# Fitting a minibinder to BrxF, mutation by mutation

The site on BrxF poses a problem of mixed chemistry. Leucines lie among serines, asparagines and glutamine, with acidic and basic side chains nearby. A binder has to cover nonpolar surface while making up for the water it strips from polar groups.

The target is BrxF, a P-loop-containing protein of the BREX-3 system from an Anaerolineae bacterium: MSRHSLTTLTELERLLPNVARQYHRFILVVGPVGSGKTPLLKELCRRQDIPYLNVNLALSQCLLDLTSKERPLRVRRLLDDVIGEQPGDVIVLDNIELLFDPALHLDPLVCLQALSRNKTLIVAWSGTYDEKKVLTYAEPGHPEYRRYECPEVIVIALR

The starting design is a 94-residue minibinder: MRKIVKKLIKRARKKGLDDDEISFFLKFVLFNIDDLRAYKKGEIGEDDLGFDFNEEGIYDTIKKKAKKKRFKLSDSTIKIMKKMFIKLIKKLLS

Backbone model:
Amino acid sequence: MSRHSLTTLTELERLLPNVARQYHRFILVVGPVGSGKTPLLKELCRRQDIPYLNVNLALSQCLLDLTSKERPLRVRRLLDDVIGEQPGDVIVLDNIELLFDPALHLDPLVCLQALSRNKTLIVAWSGTYDEKKVLTYAEPGHPEYRRYECPEVIVIALR
Amino acid sequence: MRKIVKKLIKRARKKGLDDDEISFFLKFVLFNIDDLRAYKKGEIGEDDLGFDFNEEGIYDTIKKKAKKKRFKLSDSTIKIMKKMFIKLIKKLLS
């Protein structure tokens, strides 16, 4: 693990007690694809004994049994269920790309924030976060591109 | 449907697919699954599917979707995804 990654990991570990007292117990780890989000978060899970959830895998299995009309009606409850099935007060969510599918009619940031009331969510987010506090997912022109100005969320930016 | 997808994911990991590649494949399945179910029921024909209903058509469609998403997939990875999708189709239509 690089010196930069170890510093970021230590920062995340220091945040955990304080974020547990927040109304929304929600941390984003933001970086472009290949920025090291997954290795970082897997190491955090190993060191802190935190469950690691691959959201694409867990949620897609539930959605495959539903019709395309049912999916946007059920997706928030299904996500809450798969999160709630995990032990403990803290969980890492990785591979969340499915939440950005326009067919689900979901605001992923708002959805995840709402689900962070009773369990701390540490979420890998494939995008950017700049000095003006603009959070993006994907790139402009991508069909799943999202842009949030000054979101009320704790962000740990990689690169 | 969940059970067969779990098995396909395990095989994909054994063949070296990473989580991003598996996520791409699962979105590809979700995009096509409703049409495949409608096809099974006789509600639509092959021409209504988003891909030609053969091995080359499936390969080409996966490759085209990856290009649109600017997601780099090797030819060997696309062949693995094609085989997984064909297995899924066979189970669904049986």

All structures and outcomes here are model predictions, and experiments might show something different. Each candidate is built on and compared with the template, meaning the best design so far. Mutations always refer to the binder.

## R2A/D19L

The thing to know about R2A/D19L is that it is predicted to weaken the interaction greatly. In the template, Arg2 of helix 1 rests against target Gln61 and Cys62, while Asp19 of helix 2 grazes target Lys42, Tyr52, Asn54 and Asn95. The candidate cannot be placed reliably on the target. Shortening the arginine or putting leucine beside polar groups could be responsible, and the pair is dropped.

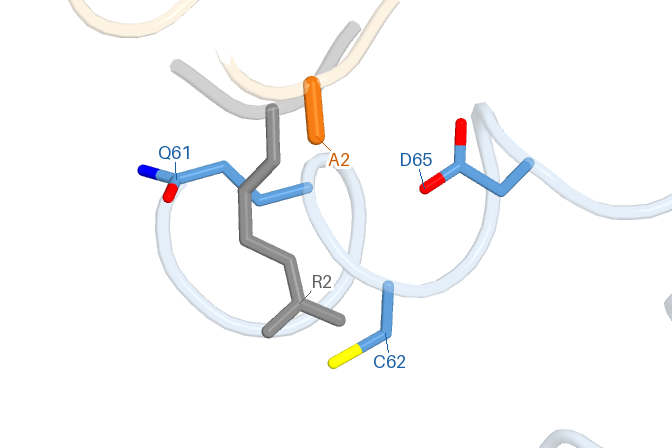
R2A near target Gln61, Cys62 and Asp65, with the old side chain in gray, the new one in orange and target residues in blue. Throughout, dashed lines are the polar contacts of just the one model drawn; a bond that most other predictions lack is treated as absent in the text.

## L26H

The predicted outcome of L26H is a large loss of binding. Leu26 in helix 2 lies against target Leu57 and Ser60, and with histidine there the model finds no dependable arrangement of the complex. A rigid, polar ring probably makes a poor substitute for an aliphatic side chain beside a target leucine. Leu26 stays.

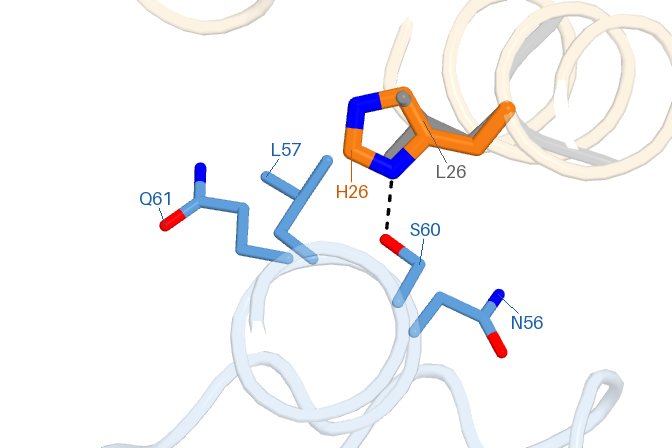
L26H with target Asn56, Leu57, Ser60 and Gln61.

## K15E

With K15E in place, the target is predicted to be engaged about as well as by the template. Neither lysine nor glutamate at this helix 1 position keeps a contact with BrxF, which probably explains why reversing the charge matters so little. The template is unchanged.

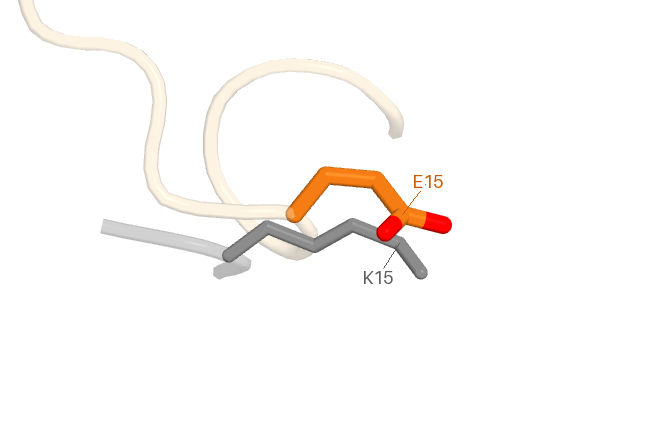
K15E, with no target residue near enough to be drawn.

## L26F/D34K

With L26F/D34K, the modelled complex seems far more loosely bound. Both positions are in helix 2, where Leu26 meets target Leu57 and Ser60, and Asp34 forms a hydrogen bond to target Ser68 and a salt bridge with target Arg71. No trustworthy binding geometry emerges for the candidate. Phenylalanine may be too bulky, and lysine would face a positive charge, but the two effects cannot be separated. Neither mutation is kept.

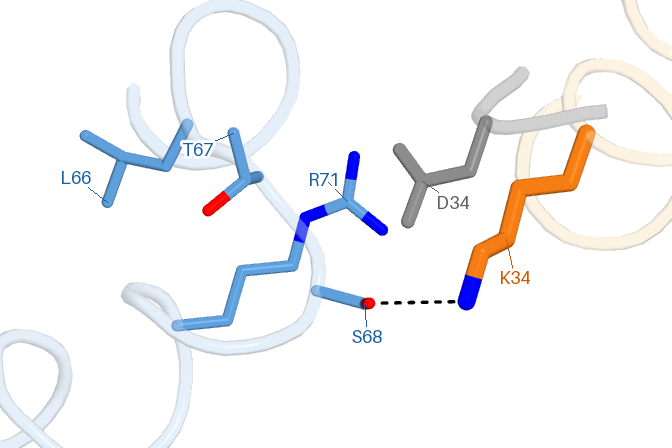
D34K with target Leu66, Thr67, Ser68 and Arg71.

## S23G

The predicted effect of S23G on target engagement is an improvement. Ser23 in helix 2 touches and hydrogen-bonds to target Asn56, whereas glycine only brushes it. Elsewhere, binder Lys27 gains a hydrogen bond to the backbone of target Glu97, and binder Arg2 loses contact with target Cys62.

Glycine usually destabilizes a helix, and here it also gives up a hydrogen bond. One possible explanation for the gain is that removing the side chain lets helix 2 settle more comfortably against BrxF. This candidate becomes the template.

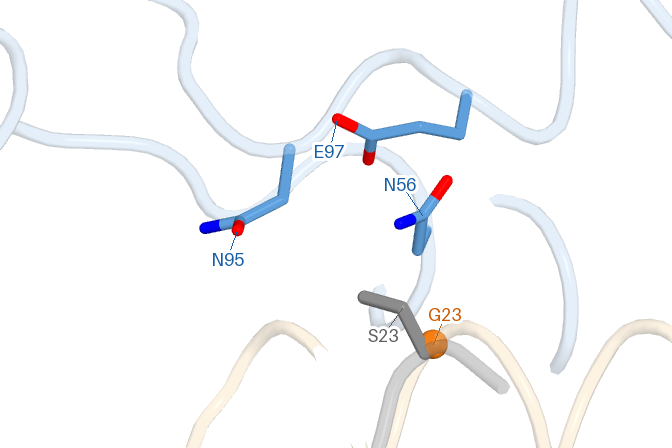
S23G with target Asn56, Asn95 and Glu97.

## R70K

The thing to know about R70K is that it weakens the predicted interaction. Arg70, in a binder loop, makes glancing contact with target Glu139, and lysine does not maintain it, although binder Ile33 gains contact with target Leu64. Arginine's longer reach and broad guanidinium group may suit the glutamate better, though so light a contact is only a partial explanation. Arg70 stays.

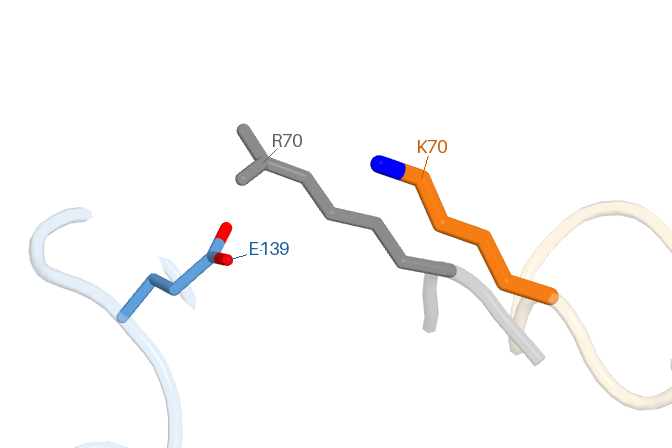
R70K with target Glu139.

## K27V

The outcome of K27V is a predicted gain in binding. Lys27 in helix 2 touches target Leu98, hydrogen-bonds to the backbone of target Glu97 and forms a salt bridge with target Glu144. Valine gives up both polar links and nestles against target Asn56 and Leu98.

Other contacts shift too. Binder Asp20 no longer sits near the similarly charged target Glu97 and gains a hydrogen bond to target Asn54. Binder Asp19 meets target Leu57, and binder Ile9 meets target Gln61 as binder Arg2 leaves it. A compact nonpolar group seems to allow a better overall fit, and K27V joins S23G in the template.

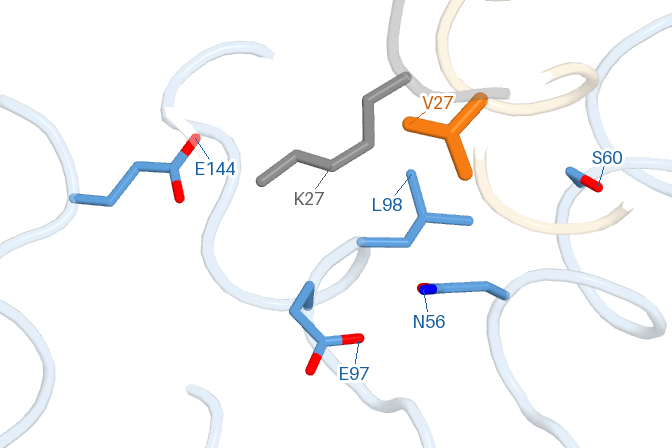
K27V with target Asn56, Ser60, Glu97, Leu98 and Glu144.

## R2K/I9D

With R2K/I9D in place, the target is predicted to be engaged less well than by the template. In helix 1, Arg2 now forms a salt bridge with target Asp65, and Ile9 leans on target Gln61. Lysine holds no lasting contact, and aspartate only skims target Leu57 and Gln61. The lost salt bridge or the new charge near a leucine could each contribute. The pair is set aside.

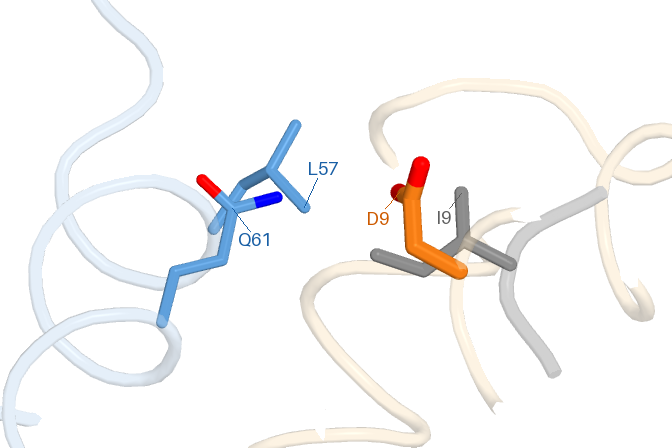
I9D with target Leu57 and Gln61.

## R2N

With R2N, the modelled complex seems just as tightly bound. Asparagine replaces the salt bridge to target Asp65 with a hydrogen bond, while binder Lys69 gains a salt bridge with target Asp101. A positive charge at position 2 therefore appears dispensable on this template, at least when a polar link remains. With no advantage to the change, Arg2 stays.

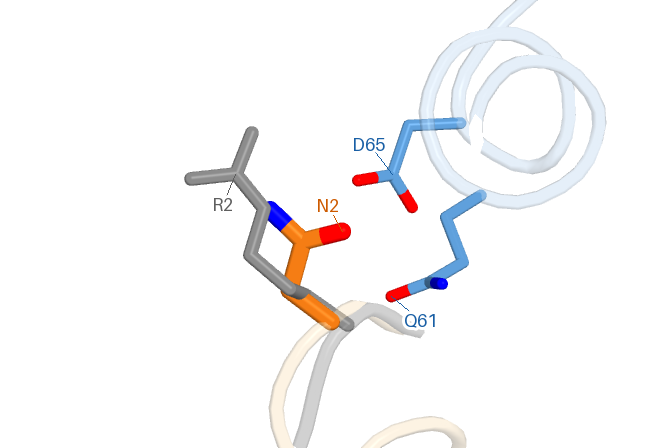
R2N with target Gln61 and Asp65.

## K91E

The computed effect of K91E is to leave target engagement comparable to the template's. Position 91 is in helix 4, and neither side chain has a regular partner on BrxF. Binder Ile33 gains contact with target Leu64 and binder Asp34 a hydrogen bond to target Ser68, with no evident benefit. The mutation is not carried forward.

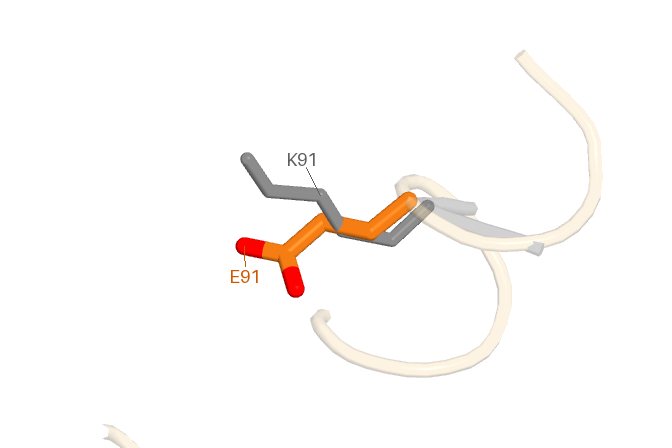
K91E, with no target residue within drawing range.

## I33V

The thing to know about I33V is that it leaves the predicted interaction much as it was. In this template, Ile33 of helix 2 only brushes target Leu64 and Arg71, and valine does the same. Nearby, binder Leu30 trades contact with target Leu98 for a backbone hydrogen bond to target Arg71, and binder Arg37 loses its hydrogen bond to the backbone of target Leu64. A smaller nonpolar group seems adequate at this edge, but Ile33 stays.

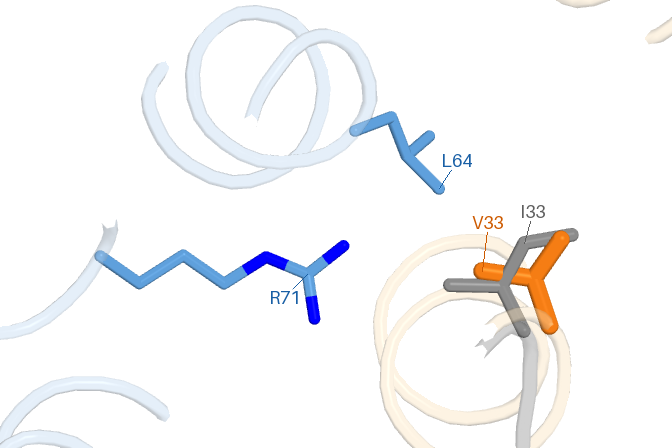
I33V with target Leu64 and Arg71.

## F53L/K79N

The predicted outcome of F53L/K79N is no real change in binding. Position 53 in a loop and position 79 in helix 4 stay clear of the target before and after mutation. Contacts shift along helix 2, where binder Phe31 reaches target Ala103 and binder Leu30 leaves target Leu98, with no apparent net effect. The template stands.

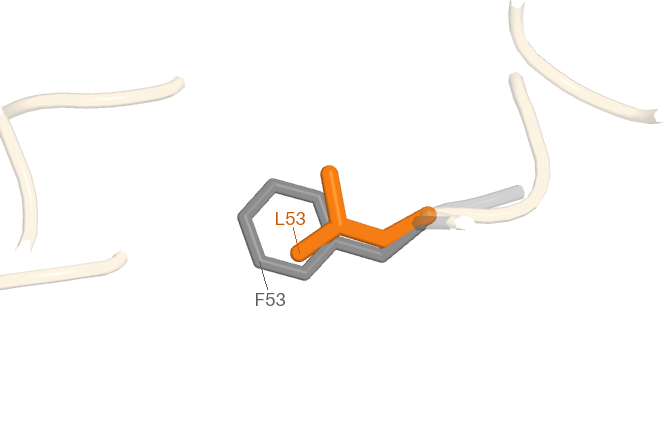
F53L, with no target residue close enough to appear.

## L26Q

With L26Q in place, the model has the target engaged worse than by the template. Leu26 now lies loosely among target Leu57, Ser60, Gln61 and Leu64. Glutamine presses against Gln61 and hydrogen-bonds to it, to Ser60 and to the backbone of Leu57, while binder Ile9 loses its contact with Gln61.

New hydrogen bonds need not repay the cost of taking an amide out of water. Together with the histidine result, this suggests that position 26 prefers an aliphatic side chain, and Leu26 is retained.

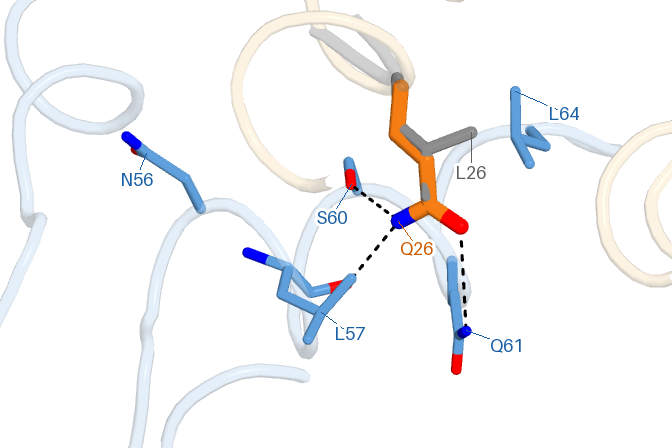
L26Q with target Asn56, Leu57, Ser60, Gln61 and Leu64.

## D20E/K69E

With D20E/K69E, the modelled complex seems more tightly bound. In helix 2, Asp20 hydrogen-bonds to target Asn54. The longer glutamate instead reaches target Lys42 for a salt bridge, despite approaching the negative charge of target Asp94, and the backbone of binder Asp19 takes up a hydrogen bond to Asn54.

In helix 3, Lys69 has a salt bridge with target Glu144, which glutamate gives up for light contact with target Val33 and His142. The Lys42 pairing is a plausible source of the gain, but neither mutation is tested alone. Both enter the template.

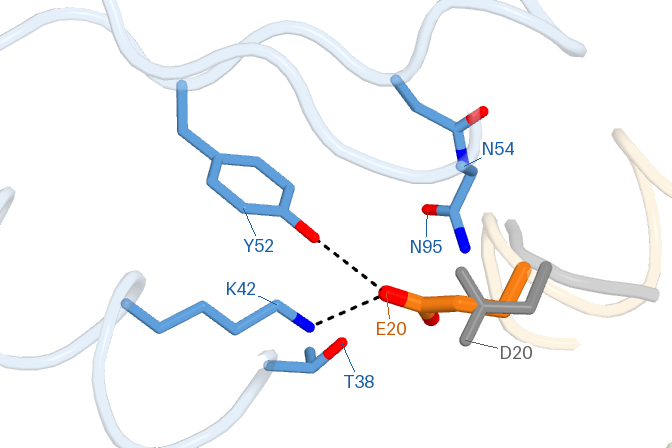
D20E with target Thr38, Lys42, Tyr52, Asn54 and Asn95.

## R13L/I33T

The predicted effect of R13L/I33T on target engagement is a reduction. Arg13 in helix 1 grazes target Leu57, and Ile33 now sits against target Leu64. Neither replacement maintains a contact, and binder Glu20 also loses its salt bridge with target Lys42. Threonine resembles the tolerated valine in shape, so its hydroxyl may be unwelcome beside Leu64, but R13L could equally be responsible. The pair is dropped.

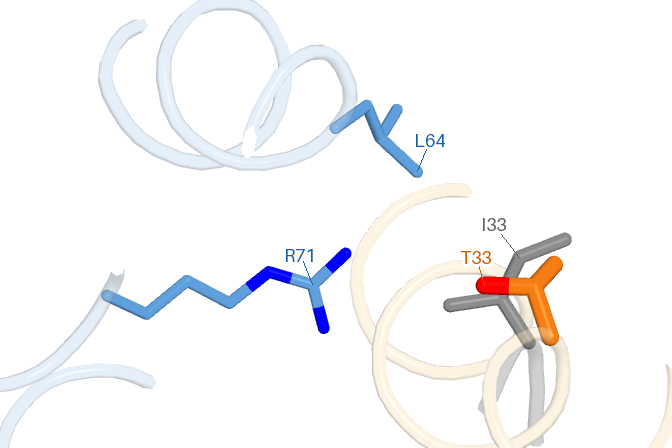
I33T with target Leu64 and Arg71.

## V27S

The thing to know about V27S is that it sharply weakens the predicted interaction. Valine fits against target Asn56 and Leu98, whereas serine leaves both and has only faint contact with target Ser60. Both valine and the earlier lysine offer hydrocarbon surface to Leu98, and serine is probably too small and polar to do so. Val27 stays.

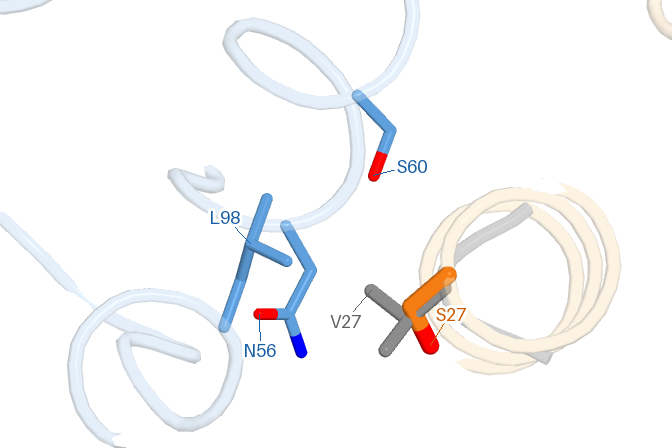
V27S with target Asn56, Ser60 and Leu98.

## I9V

The outcome of I9V is no appreciable change in predicted binding. Ile9 in helix 1 rests against target Gln61, and the shorter valine only just reaches it. Close contact here appears to contribute little, and the template keeps Ile9.

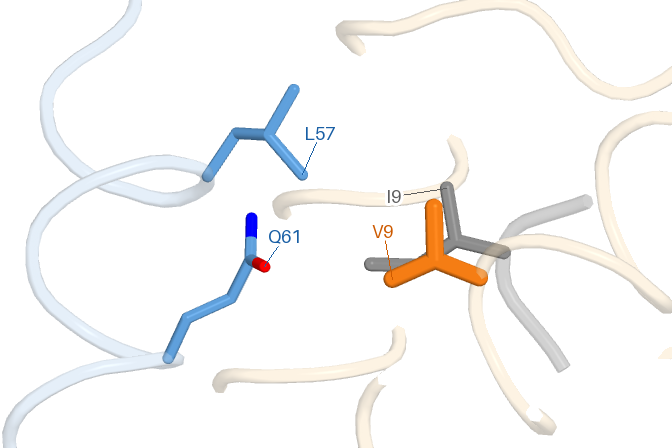
I9V with target Leu57 and Gln61.

## The resulting design

The best design carries D20E/S23G/K27V/K69E. Its interface is modelled with confidence, and it is predicted to bind far better than the starting design.

Its sequence is: MRKIVKKLIKRARKKGLDDEEIGFFLVFVLFNIDDLRAYKKGEIGEDDLGFDFNEEGIYDTIKKKAKKERFKLSDSTIKIMKKMFIKLIKKLLS

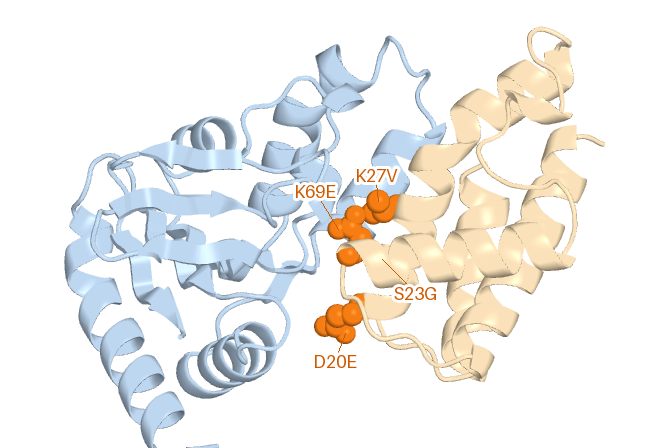
The whole final complex, with the target in pale blue, the binder in pale orange and the side chains that differ from the start as orange spheres.

## What BrxF asks of a binder

The predictions favor an interface carried mainly by helix 2, with aliphatic side chains facing the target's leucines. Binder Val27 covers target Asn56 and Leu98, and leucine is the best side chain tried at position 26. Binder Leu30, never mutated, lies across target Leu63, Leu64, Arg71 and Leu98. Glycine is preferred to serine at position 23, while positions 9 and 33 accept either isoleucine or valine.

Around this center, the favored design pairs opposite charges: binder Glu20 with target Lys42, binder Asp34 with target Arg71, binder Arg70 with target Glu139, and binder Arg2 with target Asp65. Asparagine serves as well at position 2, and the support for Glu20 and Glu69 applies only to the pair.

The predictions argue against histidine or glutamine at position 26, serine at 27 and lysine at 70. More tentatively, since each comes with a second mutation, they discourage aspartate at 9, phenylalanine at 26, threonine at 33 and lysine at 34. Mutations away from the interface bring little, and at its center, nonpolar fit appears to matter more than added hydrogen bonds.